# Substitutions in a minibinder against a nuclear transport factor 2 family protein

The target was a bacterial nuclear transport factor 2 family protein: MTDKLQTQLERWHKFVATKDFDILDELLADDVKFHSPFVWKPKEGKATAVGYLSAATTVFVDFAYQREFIAEHDWALEFTARVGELTVKGIDLIRFNDAGEIEDFEVMVRPANALQALGAEMRRRLAERGVL

The starting design was a minibinder of 93 residues: NGAEESLRRFAKRNAGRIVRLIIKDPDNAAFYRLLRLLTIKQFRAGVRAHAEKVGQTEAEVRQALHDAISKASVFSDKLRQAYLDRLDEVARQ

The site had two chemically distinct parts. Binder helix 1 ran along an acidic stretch, offering arginines to target D22, D25 and D30 and resting F10 against target D25, K46, A47 and V50. Binder helix 2 covered a less polar surface around target T48, G51, Y52 and A55, and reached L126 and L132 near the target's C terminus.

All structures here were predicted, and every binding outcome was computed from those models, not measured. Each variant was made from and compared with the parent, the best design up to that point.

## 1. R17Q

R17Q, in binder helix 1, was predicted to strengthen binding. The arginine had formed a salt bridge with target D30. Glutamine instead hydrogen-bonded to the backbone of target D30, K46 and A47 and lay against G45. A compact, neutral amide apparently suited this exposed backbone better than a long, charged side chain. Binder R33 lost contact with target A55 and R125, but the variant became the parent.

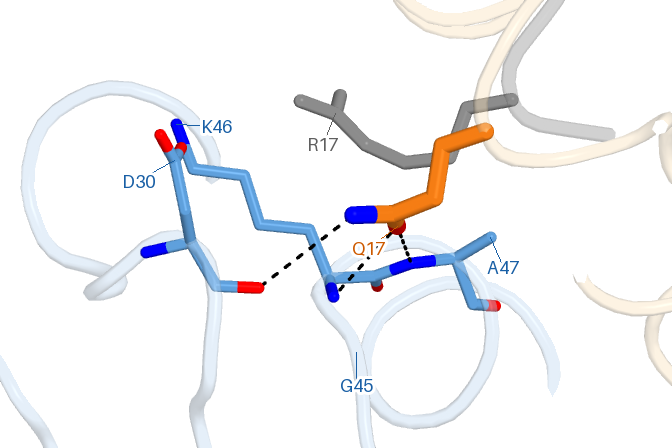
R17Q beside target D30, G45, K46 and A47, with the old side chain in gray, the new one in orange and target residues in blue. Here and below, any dashes link polar atoms that lie close in one sampled model; the text counts only contacts that most of the models share.

## 2. R36A

In helix 2, R36A was predicted to be neutral. The arginine had leaned on target L132 while sitting near the like charge of target R129. Alanine made no lasting contact, and binder A82 also parted from L132. Relief of repulsion may have offset the lost packing. The parent kept R36.

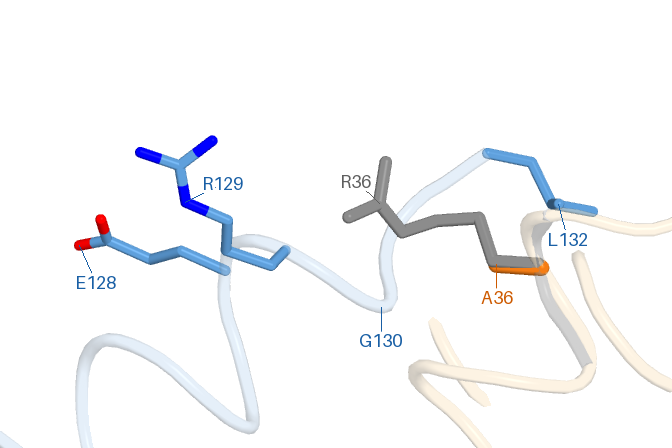
R36A with target E128, R129, G130 and L132.

## 3. A30G

A30G, also in helix 2, left predicted binding essentially unchanged. The alanine methyl had rested on target G51, whereas glycine only grazed G51 and L126. The hydrogen bond from binder N28 to target Y52 disappeared too. Neither interaction seemed essential, and the parent stood.

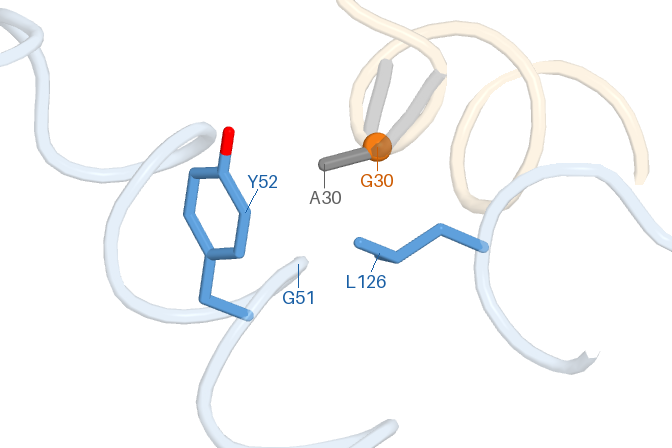
A30G with target G51, Y52 and L126.

## 4. Q17Y

Q17Y was predicted to be deleterious. Tyrosine lay against target A47 but reproduced none of the glutamine's hydrogen bonds to the target backbone. Elsewhere, binder N28 switched its hydrogen bond from target Y52 to T48, and binder R33 regained target A55 and R125. These adjustments apparently could not replace the amide, so Q17 stayed.

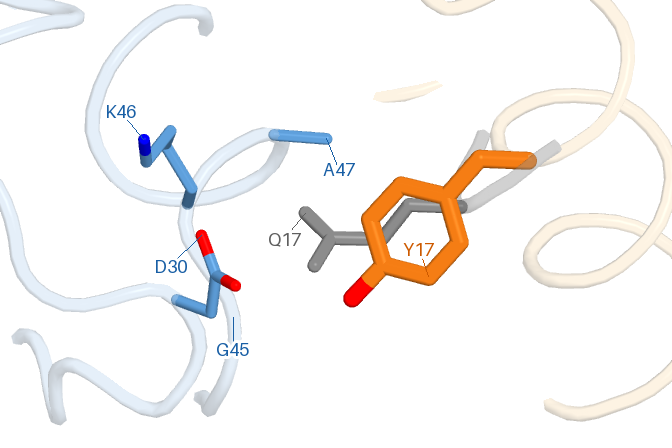
Q17Y with target D30, G45, K46 and A47.

## 5. R9K

R9K, in helix 1, produced a large predicted loss. Both side chains formed a salt bridge with target D22, and the only other difference was added packing between binder R36 and target V131. Arginine's guanidinium can engage a carboxylate more extensively than lysine's amine, which may have mattered, but the contacts did not explain so large an effect. R9 was retained.

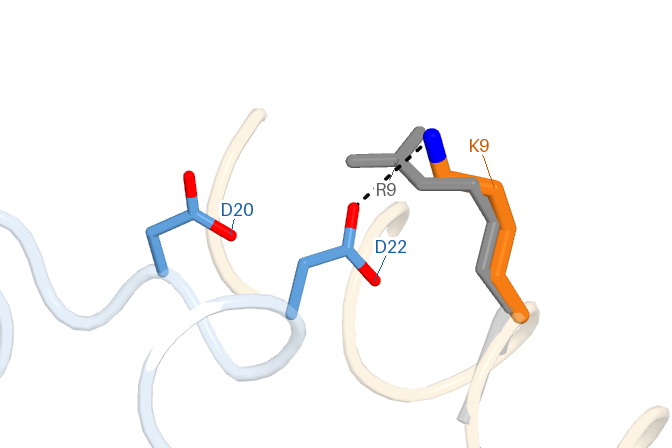
R9K with target D20 and D22.

## 6. L79A

In helix 5, L79A was predicted to be beneficial. Leucine had only brushed target A127 and R129, while alanine sat against target L132. Binder Y32 also reached L132, and binder R36 gained a hydrogen bond to the backbone of target R129.

The smaller side chain may have let the target's C-terminal tail settle against the binder. That seemed to outweigh the costs: binder R33 approached the like charge of target R129 and lost packing on S54, while binder N28 and A29 let go of target Y52 and L126, respectively. L79A was carried forward alongside R17Q.

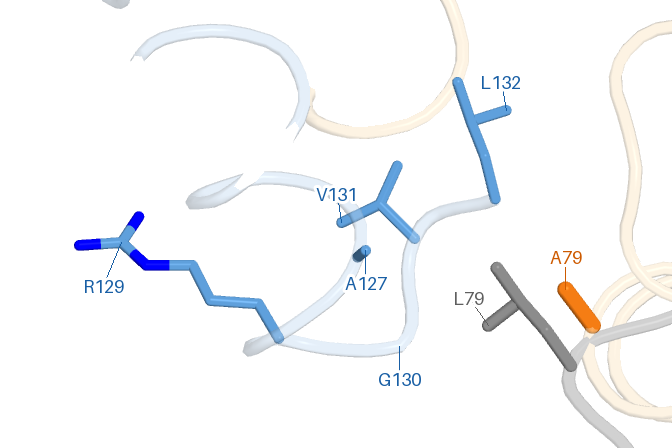
L79A with target A127, R129, G130, V131 and L132.

## 7. S76I

S76I, in the loop before helix 5, was predicted to weaken binding. Serine had lightly touched target L132, and isoleucine found no stable partner. Several changes that had accompanied L79A reversed: binder Y32 left target L132 and binder R36 lost its bond to target R129, while binder N28 and A29 recovered their earlier partners. A branched, nonpolar residue here may have unseated the tail. The parent kept serine.

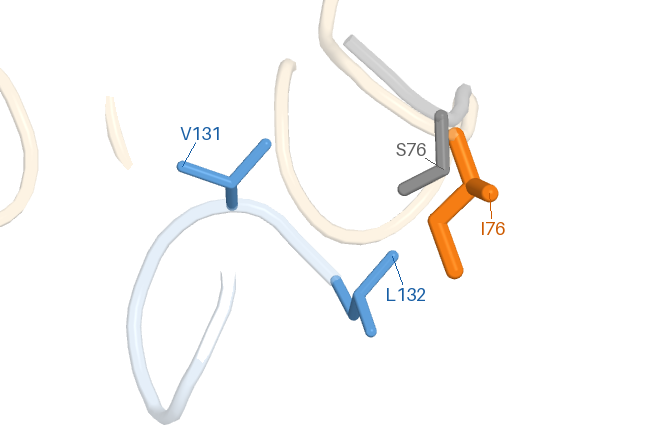
S76I with target V131 and L132.

## 8. V74F

V74F, in the same loop, gave a predicted loss. Phenylalanine contacted target L132 as valine had, but binder Y32 lost that residue, and the packing of binder R36 shifted from target V131 to G130. Binder Q17 also lost its bond to target D30, although binder R33 gained target L126. The ring may have been too bulky for the arrangement around the tail, and it was not adopted.

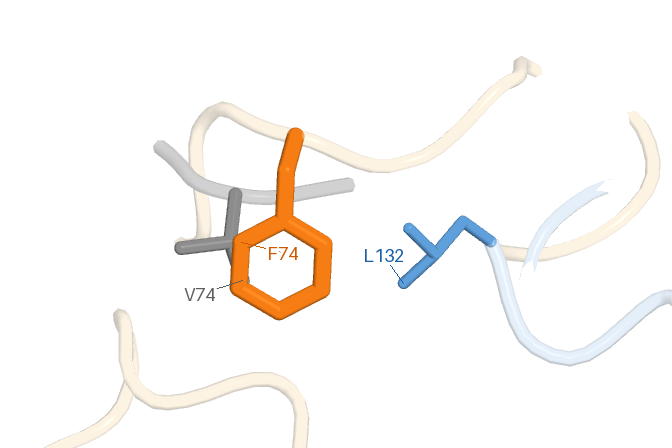
V74F with target L132.

## 9. F10H

F10H, in helix 1, was predicted to be strongly deleterious. Phenylalanine had nestled among target D25, K46, A47 and V50. Histidine kept K46 and V50 and hydrogen-bonded to target D25, but no longer covered A47. Binder N14 lost its own bond to target D25, and binder F31 left target A47.

New packing by binder A29 and R33 did not compensate. This patch probably needed a nonpolar ring more than a polar partner, and F10 remained.

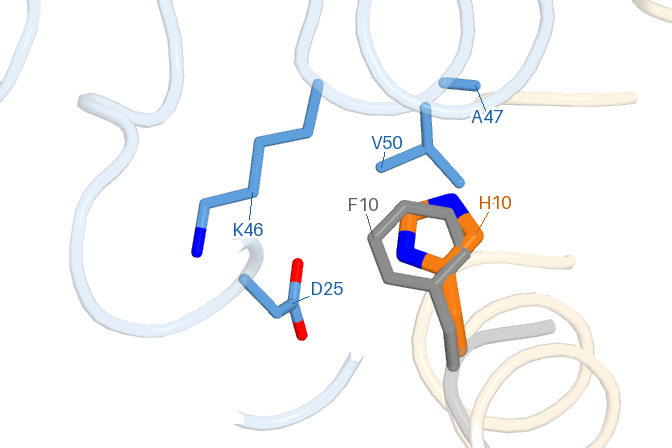
F10H with target D25, K46, A47 and V50.

## 10. R36L

The prediction for R36L was neutral. Leucine preserved packing against target V131 but gave up hydrogen bonds to the backbone of target R129 and G130. Binder A29 replaced Y32 against target L132, and binder R33 reached target V131. As with alanine earlier, the arginine appeared dispensable, though removing it offered no reason to change the parent.

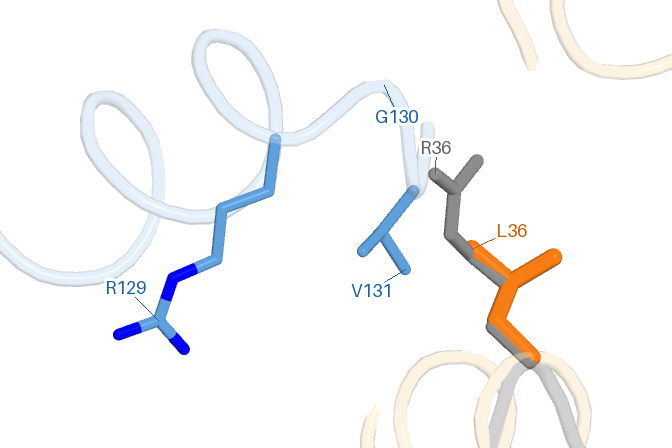
R36L with target R129, G130 and V131.

## 11. A30L

A30L brought neither a predicted gain nor a loss. Leucine extended the contact from target G51 to Y52, M122 and L126. Binder Q17, A29 and R33 also gained packing, while binder Y32 lost target L132. The contacts did not explain why the broader footprint brought no benefit. Alanine was kept.

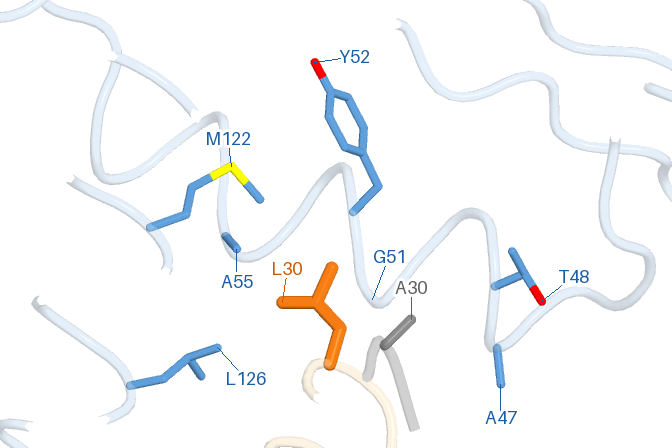
A30L with surrounding target residues, including G51, Y52, M122 and L126.

## 12. A30S

A30S was likewise predicted to be neutral. Serine touched target T48 as well as G51, and binder L34 gained target V50, while binder F31 withdrew from target A47 and T48. With glycine, leucine and serine all comparable to alanine, position 30 appeared tolerant of changes in both size and polarity. The parent was unchanged.

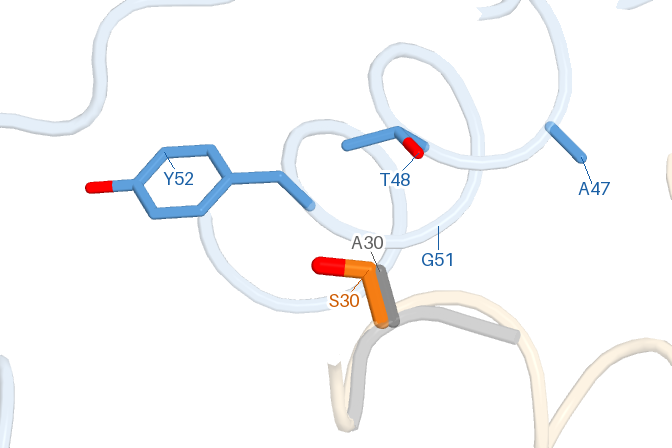
A30S with target A47, T48, G51 and Y52.

## 13. V74I

V74I made no appreciable difference to predicted binding. Isoleucine maintained the contact with target L132, where binder A29 took over from Y32. A branched aliphatic residue only one carbon larger could presumably do the same job as valine, which stayed in the parent.

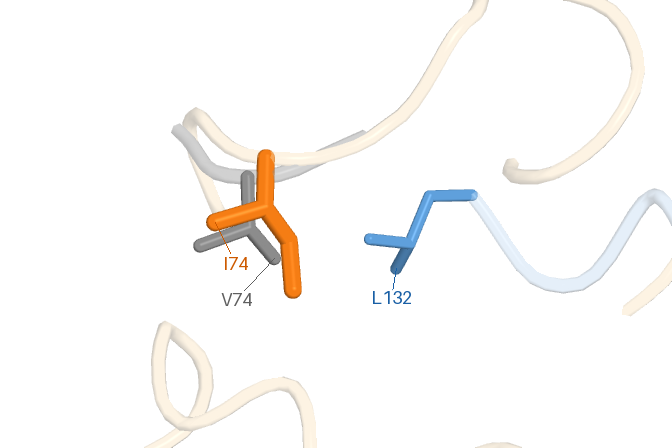
V74I with target L132.

## 14. V74E

V74E was predicted to weaken binding. Glutamate made only glancing contact with target L132, and binder Y32 lost that leucine too. Binder N28 regained its bond to target Y52, and binder R33 moved away from target R129 to lie on S54 and L126, but this was not enough. A carboxylate was probably a poor neighbor for the terminal leucine, and the variant was dropped.

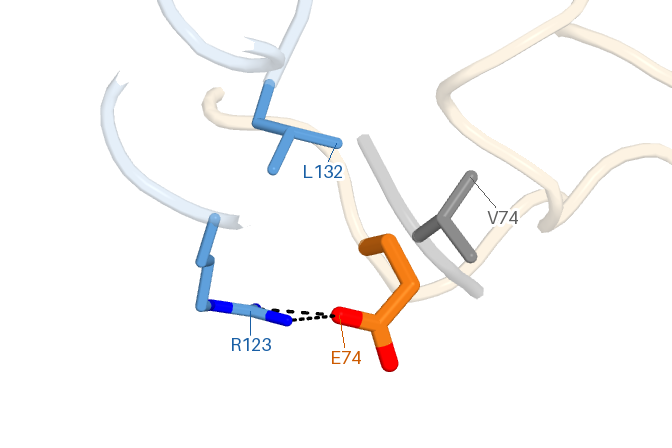
V74E with target R123 and L132.

## 15. Q17E

Back in helix 1, Q17E resulted in a predicted loss. Although nearly the same shape as glutamine, glutamate only skimmed target D30, G45, K46 and A47, and the backbone hydrogen bonds vanished. A carboxylate cannot donate a hydrogen bond, and it may also have been repelled by target D30. Q17 was again retained.

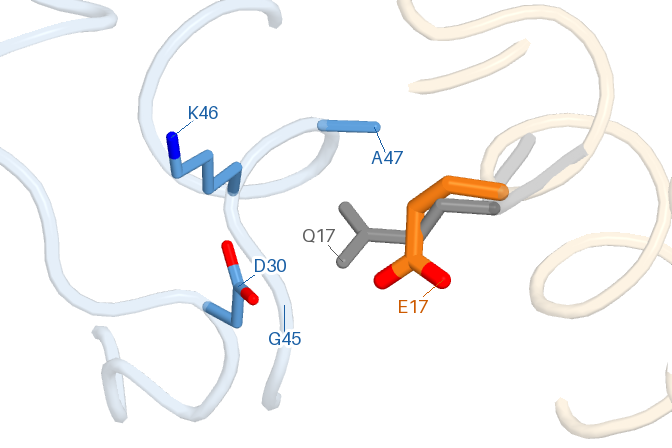
Q17E with target D30, G45, K46 and A47.

## 16. F31L

F31L, in helix 2, yielded a predicted gain. Phenylalanine had contacted target A47 and T48, and leucine kept only A47. However, binder R33 now lay against target A55, and binder L34 against target G51. Removing the ring may have allowed the rest of the helix to seat more closely. This variant became the parent.

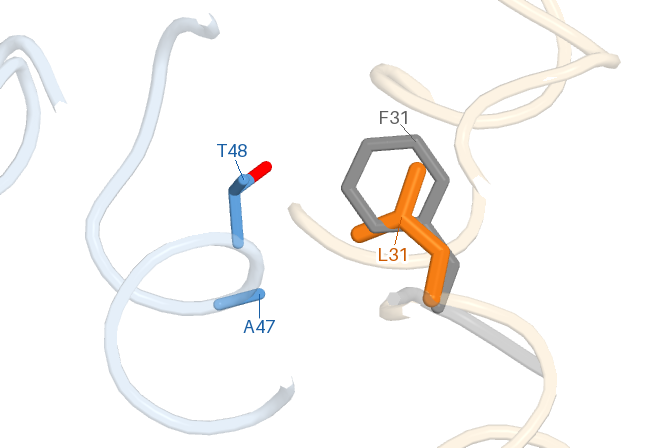
F31L with target A47 and T48.

## 17. K24L

K24L, at the end of helix 1, was predicted to be neutral. The lysine's salt bridge with target E44 was lost, and leucine made no persistent contact. Binder R20 and L21 also disengaged from E44, suggesting that this whole cluster contributed little on balance. The substitution was not carried forward.

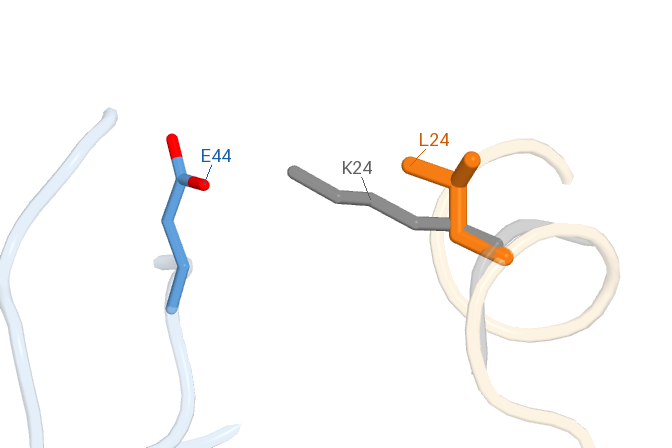
K24L with target E44.

## The best design and what the target wants

The best design combined R17Q, F31L and L79A, a large predicted gain over the start: NGAEESLRRFAKRNAGQIVRLIIKDPDNAALYRLLRLLTIKQFRAGVRAHAEKVGQTEAEVRQALHDAISKASVFSDKARQAYLDRLDEVARQ

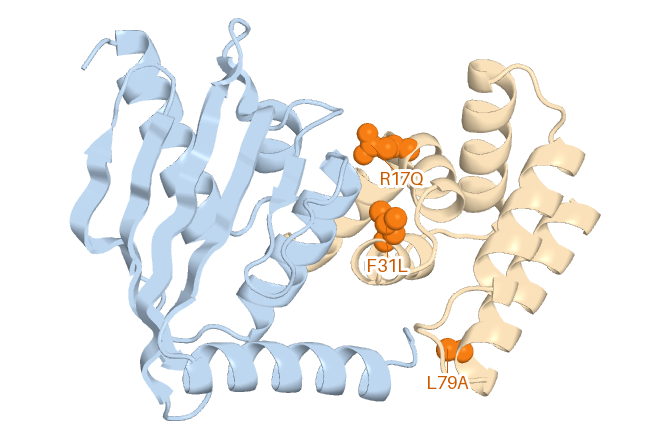
The final complex, with the target in pale blue, the binder in pale orange and the side chains of R17Q, F31L and L79A as orange spheres.

The predictions favored a binder anchored by helix 1, with arginine at position 9 facing target D22, phenylalanine at 10 against target K46, A47 and V50, and glutamine at 17 bonding to the target backbone. Lysine at 9 and histidine at 10 caused the largest predicted losses, so preserving charge or a ring was not enough. At 17, the neutral amide outperformed arginine, glutamate and tyrosine.

Elsewhere, the predictions favored modest size: leucine over phenylalanine at binder position 31 against target A47 and, around target L132, alanine at binder position 79, serine at 76 and valine or isoleucine at 74. They argued against an aromatic or acidic residue at 74 and bulkier aliphatic residues at 76 and 79. Binder positions 24, 30 and 36 tolerated every substitution tried, and adding contacts did not by itself strengthen predicted binding.